# Side-chain changes in a minibinder against a cupin domain

A tyrosine, able both to offer an aromatic face and to form a hydrogen bond, stands on one strand of the site considered here. It belongs to a cupin domain protein from Pseudomonadota, the target of a 67-residue helical minibinder.

Target sequence: MLSFSKAHQAVTAAVAVIAFAAAGAHAETAPDPAAGITRTMLQRYAIPGSDQEMRMDLIVFPPGAASPLHHHPVAGLNYFLEGTAESAYGDEAPRLYHAGESLQDRVAIPHTLFRNADQRAVLRFLIFYTVKVGQPYLVVP

Starting binder: SSEFLEELEEILEGGEELTVEEFPELFKKFVEEMAEHADDPEFFGKEGAELFEKFIEIFQRFMEEHQ

Modelled complex:
């Protein structure tokens, strides 16, 4: 039990102690660009007669967040709801995507850049994809 | 049920093939309907689940009939 103790002497009331305990020993290392990215599966449908299922996820990137380098084992469709995404495959030039636009992910080419291009607003988008039950939509090498 | 659910049901019951020009329009309608409810989890446990199921049945039929 760490909270409280009467051993918190006046100097341990230096509140920074709690912040350090919450942040861990390596909290000031390079920030994780993917920190705070959330994925919520909104729907899943098993395809009759197949070992595949179709999924629909809602993805939210905090301001400035970025996916790590990854690739997609299957092609899925991204539909942007809010904010601005920046995306590039391989050595291709980046492209911006806004609400109402779509981006079909490409198979077998590294997704070298995918990020929220805005430092102040969230990026929200839906993704639709079909995968074998239990398989991931993306792979980080 | 929503008007869009009725549209999907009519497509399934009718048995008519969607063209390669018609399916993208239906897909866009489906995406827009889901997007309107993206922050409402109760929708996805009820009407949204039914819409998703019907759309996937249409999608599978379209993929079998077209490439």
């Amino acid at each position: 039990m760490l909270s409280f103790s009467k051993a918190h002497q006046a100097v341990t009331a230096a509140v920074a102690v709690i912040a350090f305990a919450a942040a861990g020993a390596h909290a000031e290392t390079a920030p994780d660009p993917a920190a705070g990215i959330t994925r919520t599966m909104l729907q899943r449908y098993a395809i009759p007669g197949s070992d595949q299922e179709m999924r629909m996820d809602l993805i939210v990137f905090p301001p400035g967040a970025a996916s790590p380098l990854h690739h997609h084992p299957v092609a899925g469709l991204n539909y942007f709801l809010e904010g601005t995404a920046e995306s590039a495959y391989g050595d291709e030039a980046p492209r911006l995507y806004h609400a109402g636009e779509s981006l079909q992910d490409r198979v077998a080419i590294p997704h070298t850049l995918f990020r929220n291009a805005d430092q102040r607003a969230v990026l929200r988008f839906l993704i639709f994809y079909t995968v074998k039950v239990g398989q991931p939509y993306l792979v980080v090498p | 049920s929503s008007e869009f659910l009725e549209e999907l049901e009519e497509i399934l019951e009718g048995g008519e093939e969607l063209t390669v020009e018609e399916f993208p329009e239906l897909f866009k309608k489906f995406v827009e309907e889901m997007a309107e409810h993206a922050d409402d989890p109760e929708f996805f446990g009820k009407e949204g689940a039914e819409l998703f199921e019907k759309f996937i049945e249409i999608f599978q039929r379209f993929m079998e009939e077209h490439q």

All structures and outcomes were computed, with designs compared at their predicted interfaces, and nothing was measured. Each candidate added mutations to the running best, initially the starting binder, which had no reliably predicted position on the target.

## Helix 2, helix 3 and the connecting loop

With A38M, F44A and F52K engineered into the binder, the target was predicted to find it a looser partner. These mutations enlarged a loop residue and removed two aromatic rings from helix 3. Neither design docked convincingly, so contacts could not explain the difference.

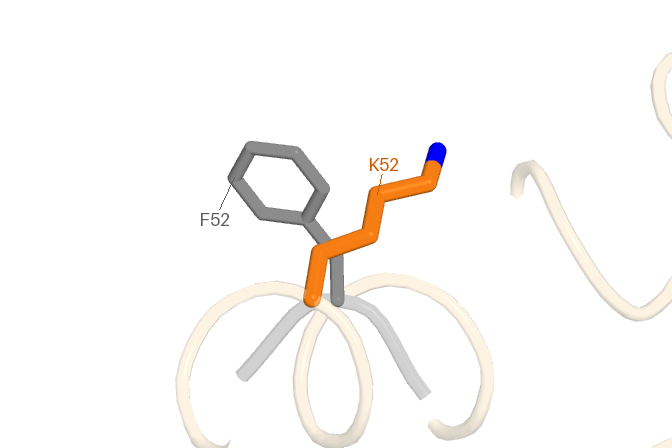
F52K in an overlay of the two binders, with no target residue near enough to draw; close-ups show old side chains in gray, new ones in orange and target residues in blue. Throughout, dashed lines are the polar contacts of just the one model drawn; a bond that most other predictions lack is treated as absent in the text.

When the binder acquired V31N, E53H and Q60E, the modelled complex became less stable. A polar amide replaced valine on helix 2, and a negative charge moved along helix 3. Placement stayed uncertain, leaving no dependable contacts to interpret.

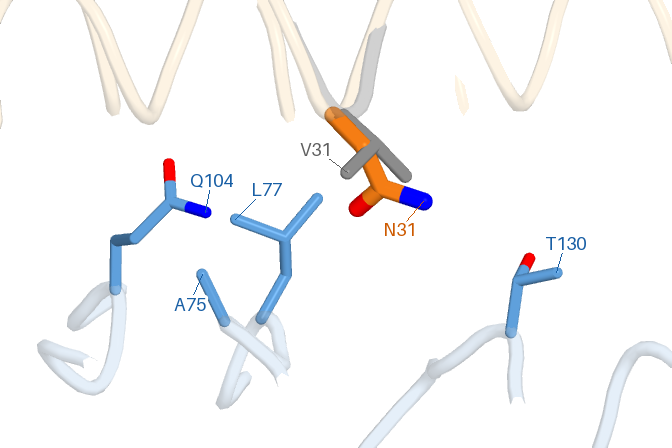
V31N in an overlay, with target A75, L77, Q104 and T130.

Predicted engagement of the target by the V31Q, A35N, D39L, F59M variant waned. Helix 2 gained amides, the loop lost an acid and helix 3 lost a ring, again without a settled binding mode. The starting binder remained the running best.

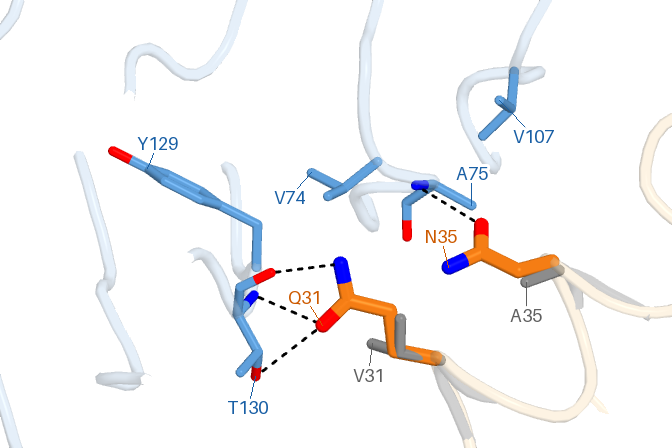
V31Q and A35N in an overlay, with target V74, A75, V107, Y129 and T130.

With V31I, A38V, F44Y and I56V, the computed hold on the target tightened greatly, and this candidate became the running best. A well-defined complex emerged. Binder I31, on helix 2, lay against target Y79, and loop residue V38 met target L58 and L81. On helix 3, Y44 touched target L42 and Q43 and made a backbone hydrogen bond to Q43, while V56 rested on target Y45 and M54. Matching nonpolar surfaces plausibly helped, although no single mutation could be credited.

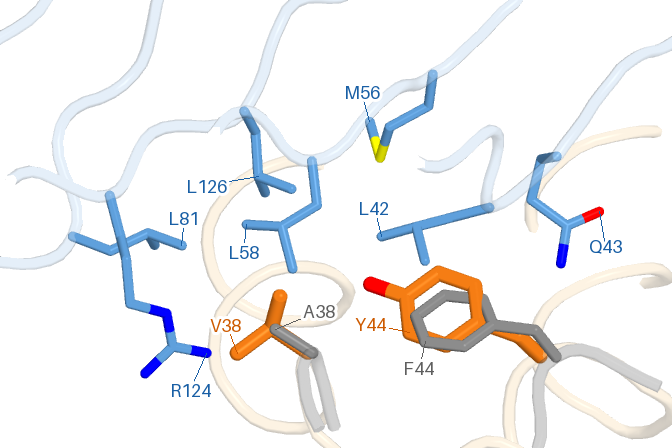
F44Y and A38V, with target L42, Q43, M56, L58, L81, R124 and L126.

## Contacts with the target strands

For the V38S variant, the predicted strength of binding shrank sharply. Valine in the binder loop had covered target L58 and L81, whereas with serine the complex was no longer reliably defined. A small hydroxyl-bearing side chain probably could not replace branched hydrocarbon against those leucines.

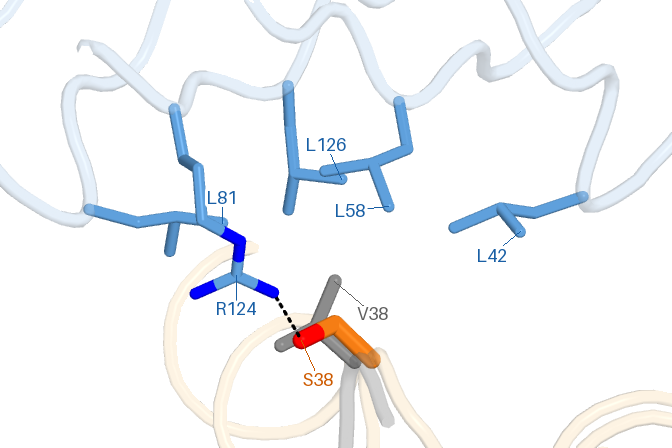
V38S, with target L42, L58, L81, R124 and L126.

V56Q, when placed in the running best, shifted predicted binding very unfavorably. Glutamine on helix 3 still reached target Y45 and M54, as valine had, so the contact partners alone did not explain the loss. The likely cost was that of confining a longer, polar side chain against a largely nonpolar surface.

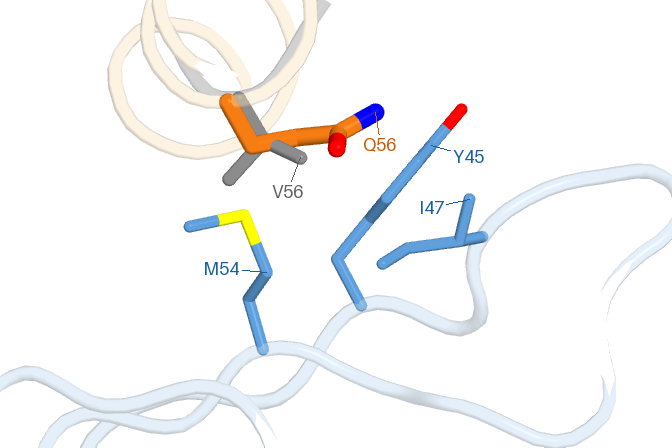
V56Q, with target Y45, I47 and M54.

Given F27I, F52V, V56F and Q60Y, the binder was expected to be a much looser partner. Its F27 had contacted target L77 and F128, its V56 target Y45 and M54, and its Q60 target I47. Binder F52 had spread across target Q43 to Y45, M54 to M56, and F128. No dependable arrangement survived. Shrinking that broad ring while enlarging nearby side chains may have spoiled the fit.

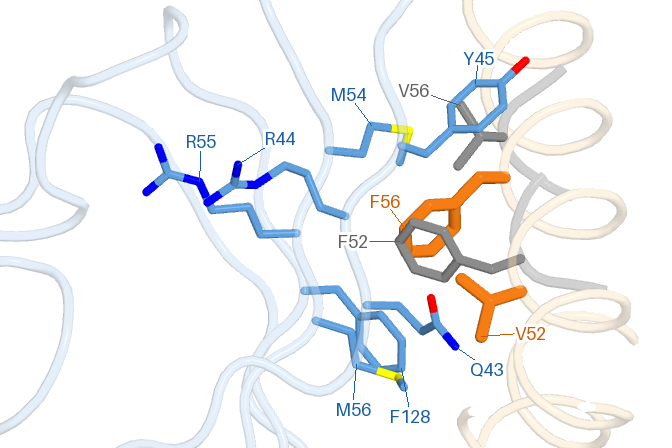
F52V and V56F, with target Q43, R44, Y45, M54, R55, M56 and F128.

Once the binder carried I31T, Y44D and A49G, the modelled complex was far less stable. Its position became uncertain, leaving unsupported the contacts of binder I31 with target Y79 and binder Y44 with target L42 and Q43. Binder A49 had only grazed target Q43. Added polarity and glycine's tendency to destabilize helices were both possible causes.

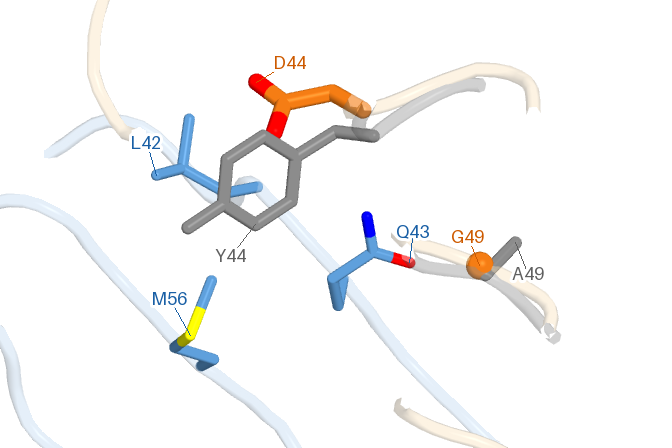
Y44D and A49G, with target L42, Q43 and M56.

## Helix 3 and the neighboring face of helix 2

Predicted engagement by the F59E variant intensified, making it the running best. Phenylalanine on helix 3 had leaned on target M54, whereas glutamate only brushed M54 and A7. Binder I31 gained contact with target F128, which binder F27 and F52 relinquished, and binder F30 left target M56. The contacts offered no clear reason for the gain, although an acid may tolerate a peripheral position better than a ring does.

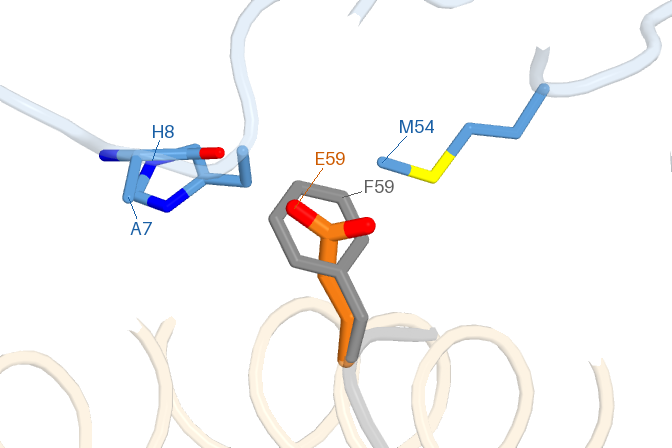
F59E in an overlay, with target A7, H8 and M54.

With M34F, F52I, E53N and E59Q, the computed hold loosened considerably. The binder shifted, and its F34 traded target Q43 for F128 while keeping M56. Binder I52 no longer reached target R44, M54 or R55, and Q59 had no lasting partner. Binder N53 hydrogen-bonded to target Y45, but binder E57 lost its own bond there and V56 left target M54. Reduced coverage at position 52 was one plausible contributor.

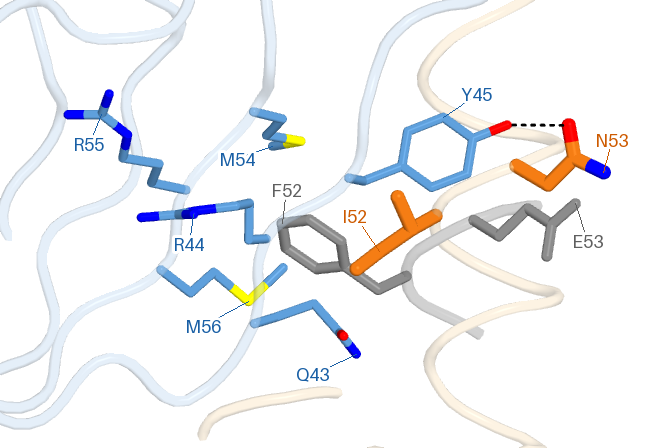
F52I and E53N, with target Q43, R44, Y45, M54, R55 and M56.

For the I31P, Y44F, F52H, E57N variant, predicted binding strength fell steeply. The mutations altered binder residues that had met target Y79 and F128, the stretch from L42 to Y45, and M54 to M56, and no trustworthy complex remained. Proline could have disrupted helix 2, and histidine made the broad contact at position 52 more polar, but the effects were not separable.

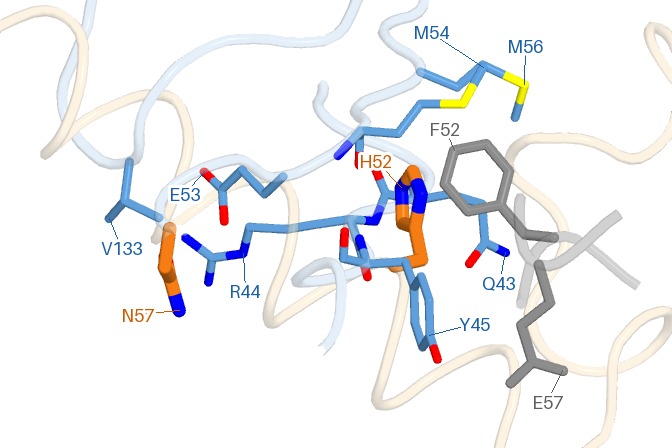
F52H and E57N overlaid on the earlier complex, with target Q43, R44, Y45, E53, M54, M56 and V133.

I31A, introduced into the running best, shifted computed binding unfavorably. Alanine still touched target Y79 and F128, but presumably filled the space beside those rings less fully than isoleucine. Binder F27 picked up target M54 and F128, and binder E32 reached target Y79, while the hydrogen bond from binder E57 to target Y45 disappeared.

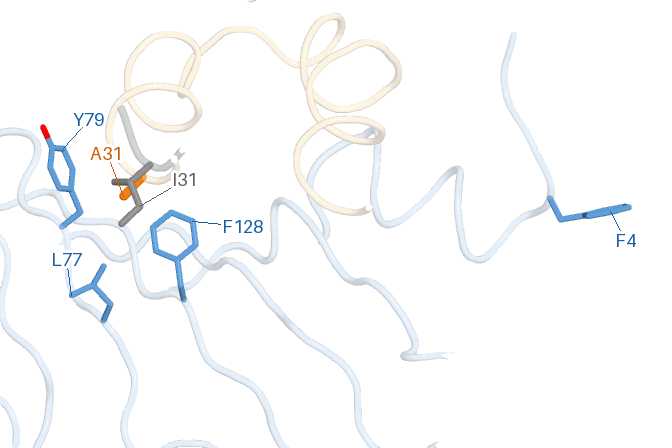
I31A, with target F4, L77, Y79 and F128.

## The edges of the interface

With A49K, E53S, E59S and M63F built into helix 3, the target was predicted to gain a looser partner. Binder K49 still only skimmed target Q43, and S53 stayed against target Y45. Binder S59 made no persistent contact, and F63 lost methionine's contact with target H8. A new hydrogen bond from binder Q60 to the backbone of target P48 apparently did not compensate.

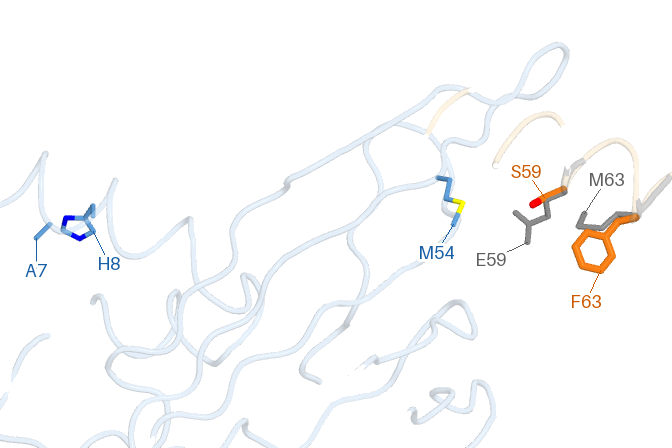
M63F and E59S, with target A7, H8 and M54.

After the binder acquired F27L, A35V and F62P, the modelled complex was much less stable. Binder residue 27 moved from target L77 to F4, and V35 added target L81 to its contact with Y79, while binder M34 lost target Q43. Binder P62 grazed target K6, where phenylalanine had had no steady partner. Losing the L77 contact or placing proline in helix 3 could have been responsible.

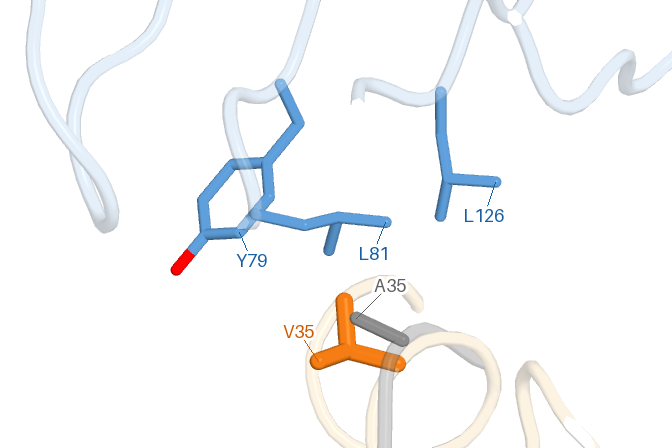
A35V, with target Y79, L81 and L126.

Predicted engagement by the F23Y, D39L, A49W, E53P variant waned markedly. Binder residue 23 left target A7, and L39 exchanged a salt bridge with target R124 for contact with L81. Binder W49 pressed on target Q43 and P53 remained against target Y45, but binder M34, F52 and E57 lost contacts with target Q43, R44 and Y45, respectively. The missing charge pair and a proline within helix 3 were both likely liabilities.

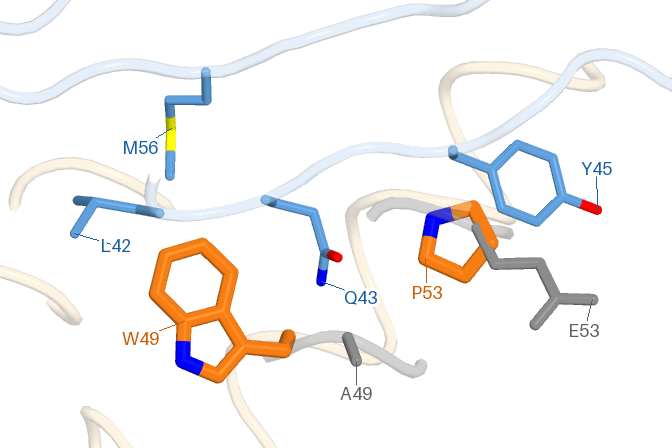
A49W and E53P, with target L42, Q43, Y45 and M56.

With Y44L, E59Q and F62Y, the computed hold tightened, and the candidate became the running best. Binder L44 kept the contact with target L42 and the backbone hydrogen bond to Q43, while giving up tyrosine's packing against Q43 and M56. Binder Q59 only brushed target M54, and residue 62 still had no regular partner. The contacts did not account for the gain, but indicated that position 44 did not require a ring.

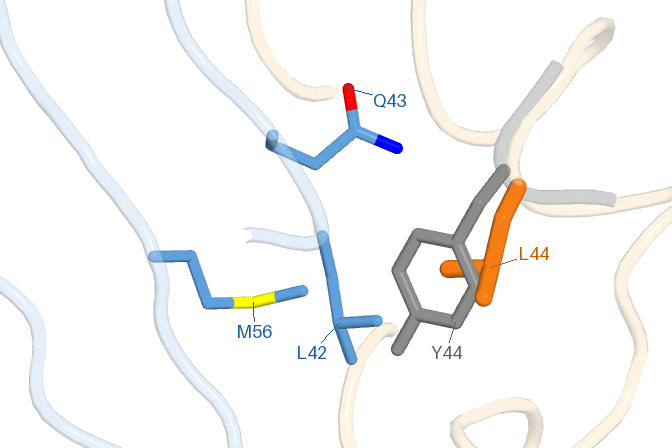
Y44L, with target L42, Q43 and M56.

## The complex and its side-chain preferences

This last candidate was the best overall, with a confidently modelled interface and far stronger predicted binding than the starting binder. It carried V31I, A38V, F44L, I56V, F59Q and F62Y.

Final binder: SSEFLEELEEILEGGEELTVEEFPELFKKFIEEMAEHVDDPEFLGKEGAELFEKFVEIQQRYMEEHQ

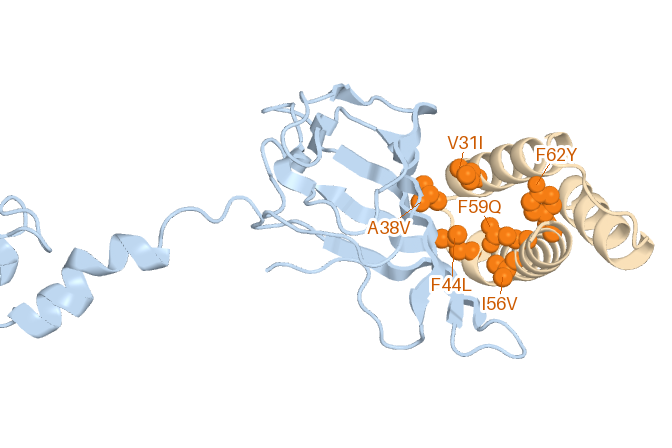
The final complex, with the target in pale blue, the binder in pale orange and side chains differing from the start as orange spheres.

The predictions favored branched nonpolar side chains against the target strands. Single mutations gave the clearest support: binder I31 against target Y79 and F128, V38 against target L58 and L81, and V56 against target Y45 and M54. Alanine, serine and glutamine, respectively, were disfavored at those positions.

Other preferences were less certain, because those positions changed only in groups or not at all. Binder F52 spanned target Q43 to Y45 and M54 to M56, and every candidate replacing it fared worse. Binder F27, F30, M34 and L44 supplied further nonpolar packing on target L77, F128, M56 and L42, respectively. Polar anchoring came from binder D39 to target R124, binder E57 to target Y45, and the backbone bond between binder residue 44 and target Q43.

Overall, the predictions favored a well-filled nonpolar center, these polar anchors, and a polar residue at peripheral binder position 59. They argued for keeping the ring at binder position 52 and for avoiding proline or glycine within the helices, although those residues were only tested alongside other mutations.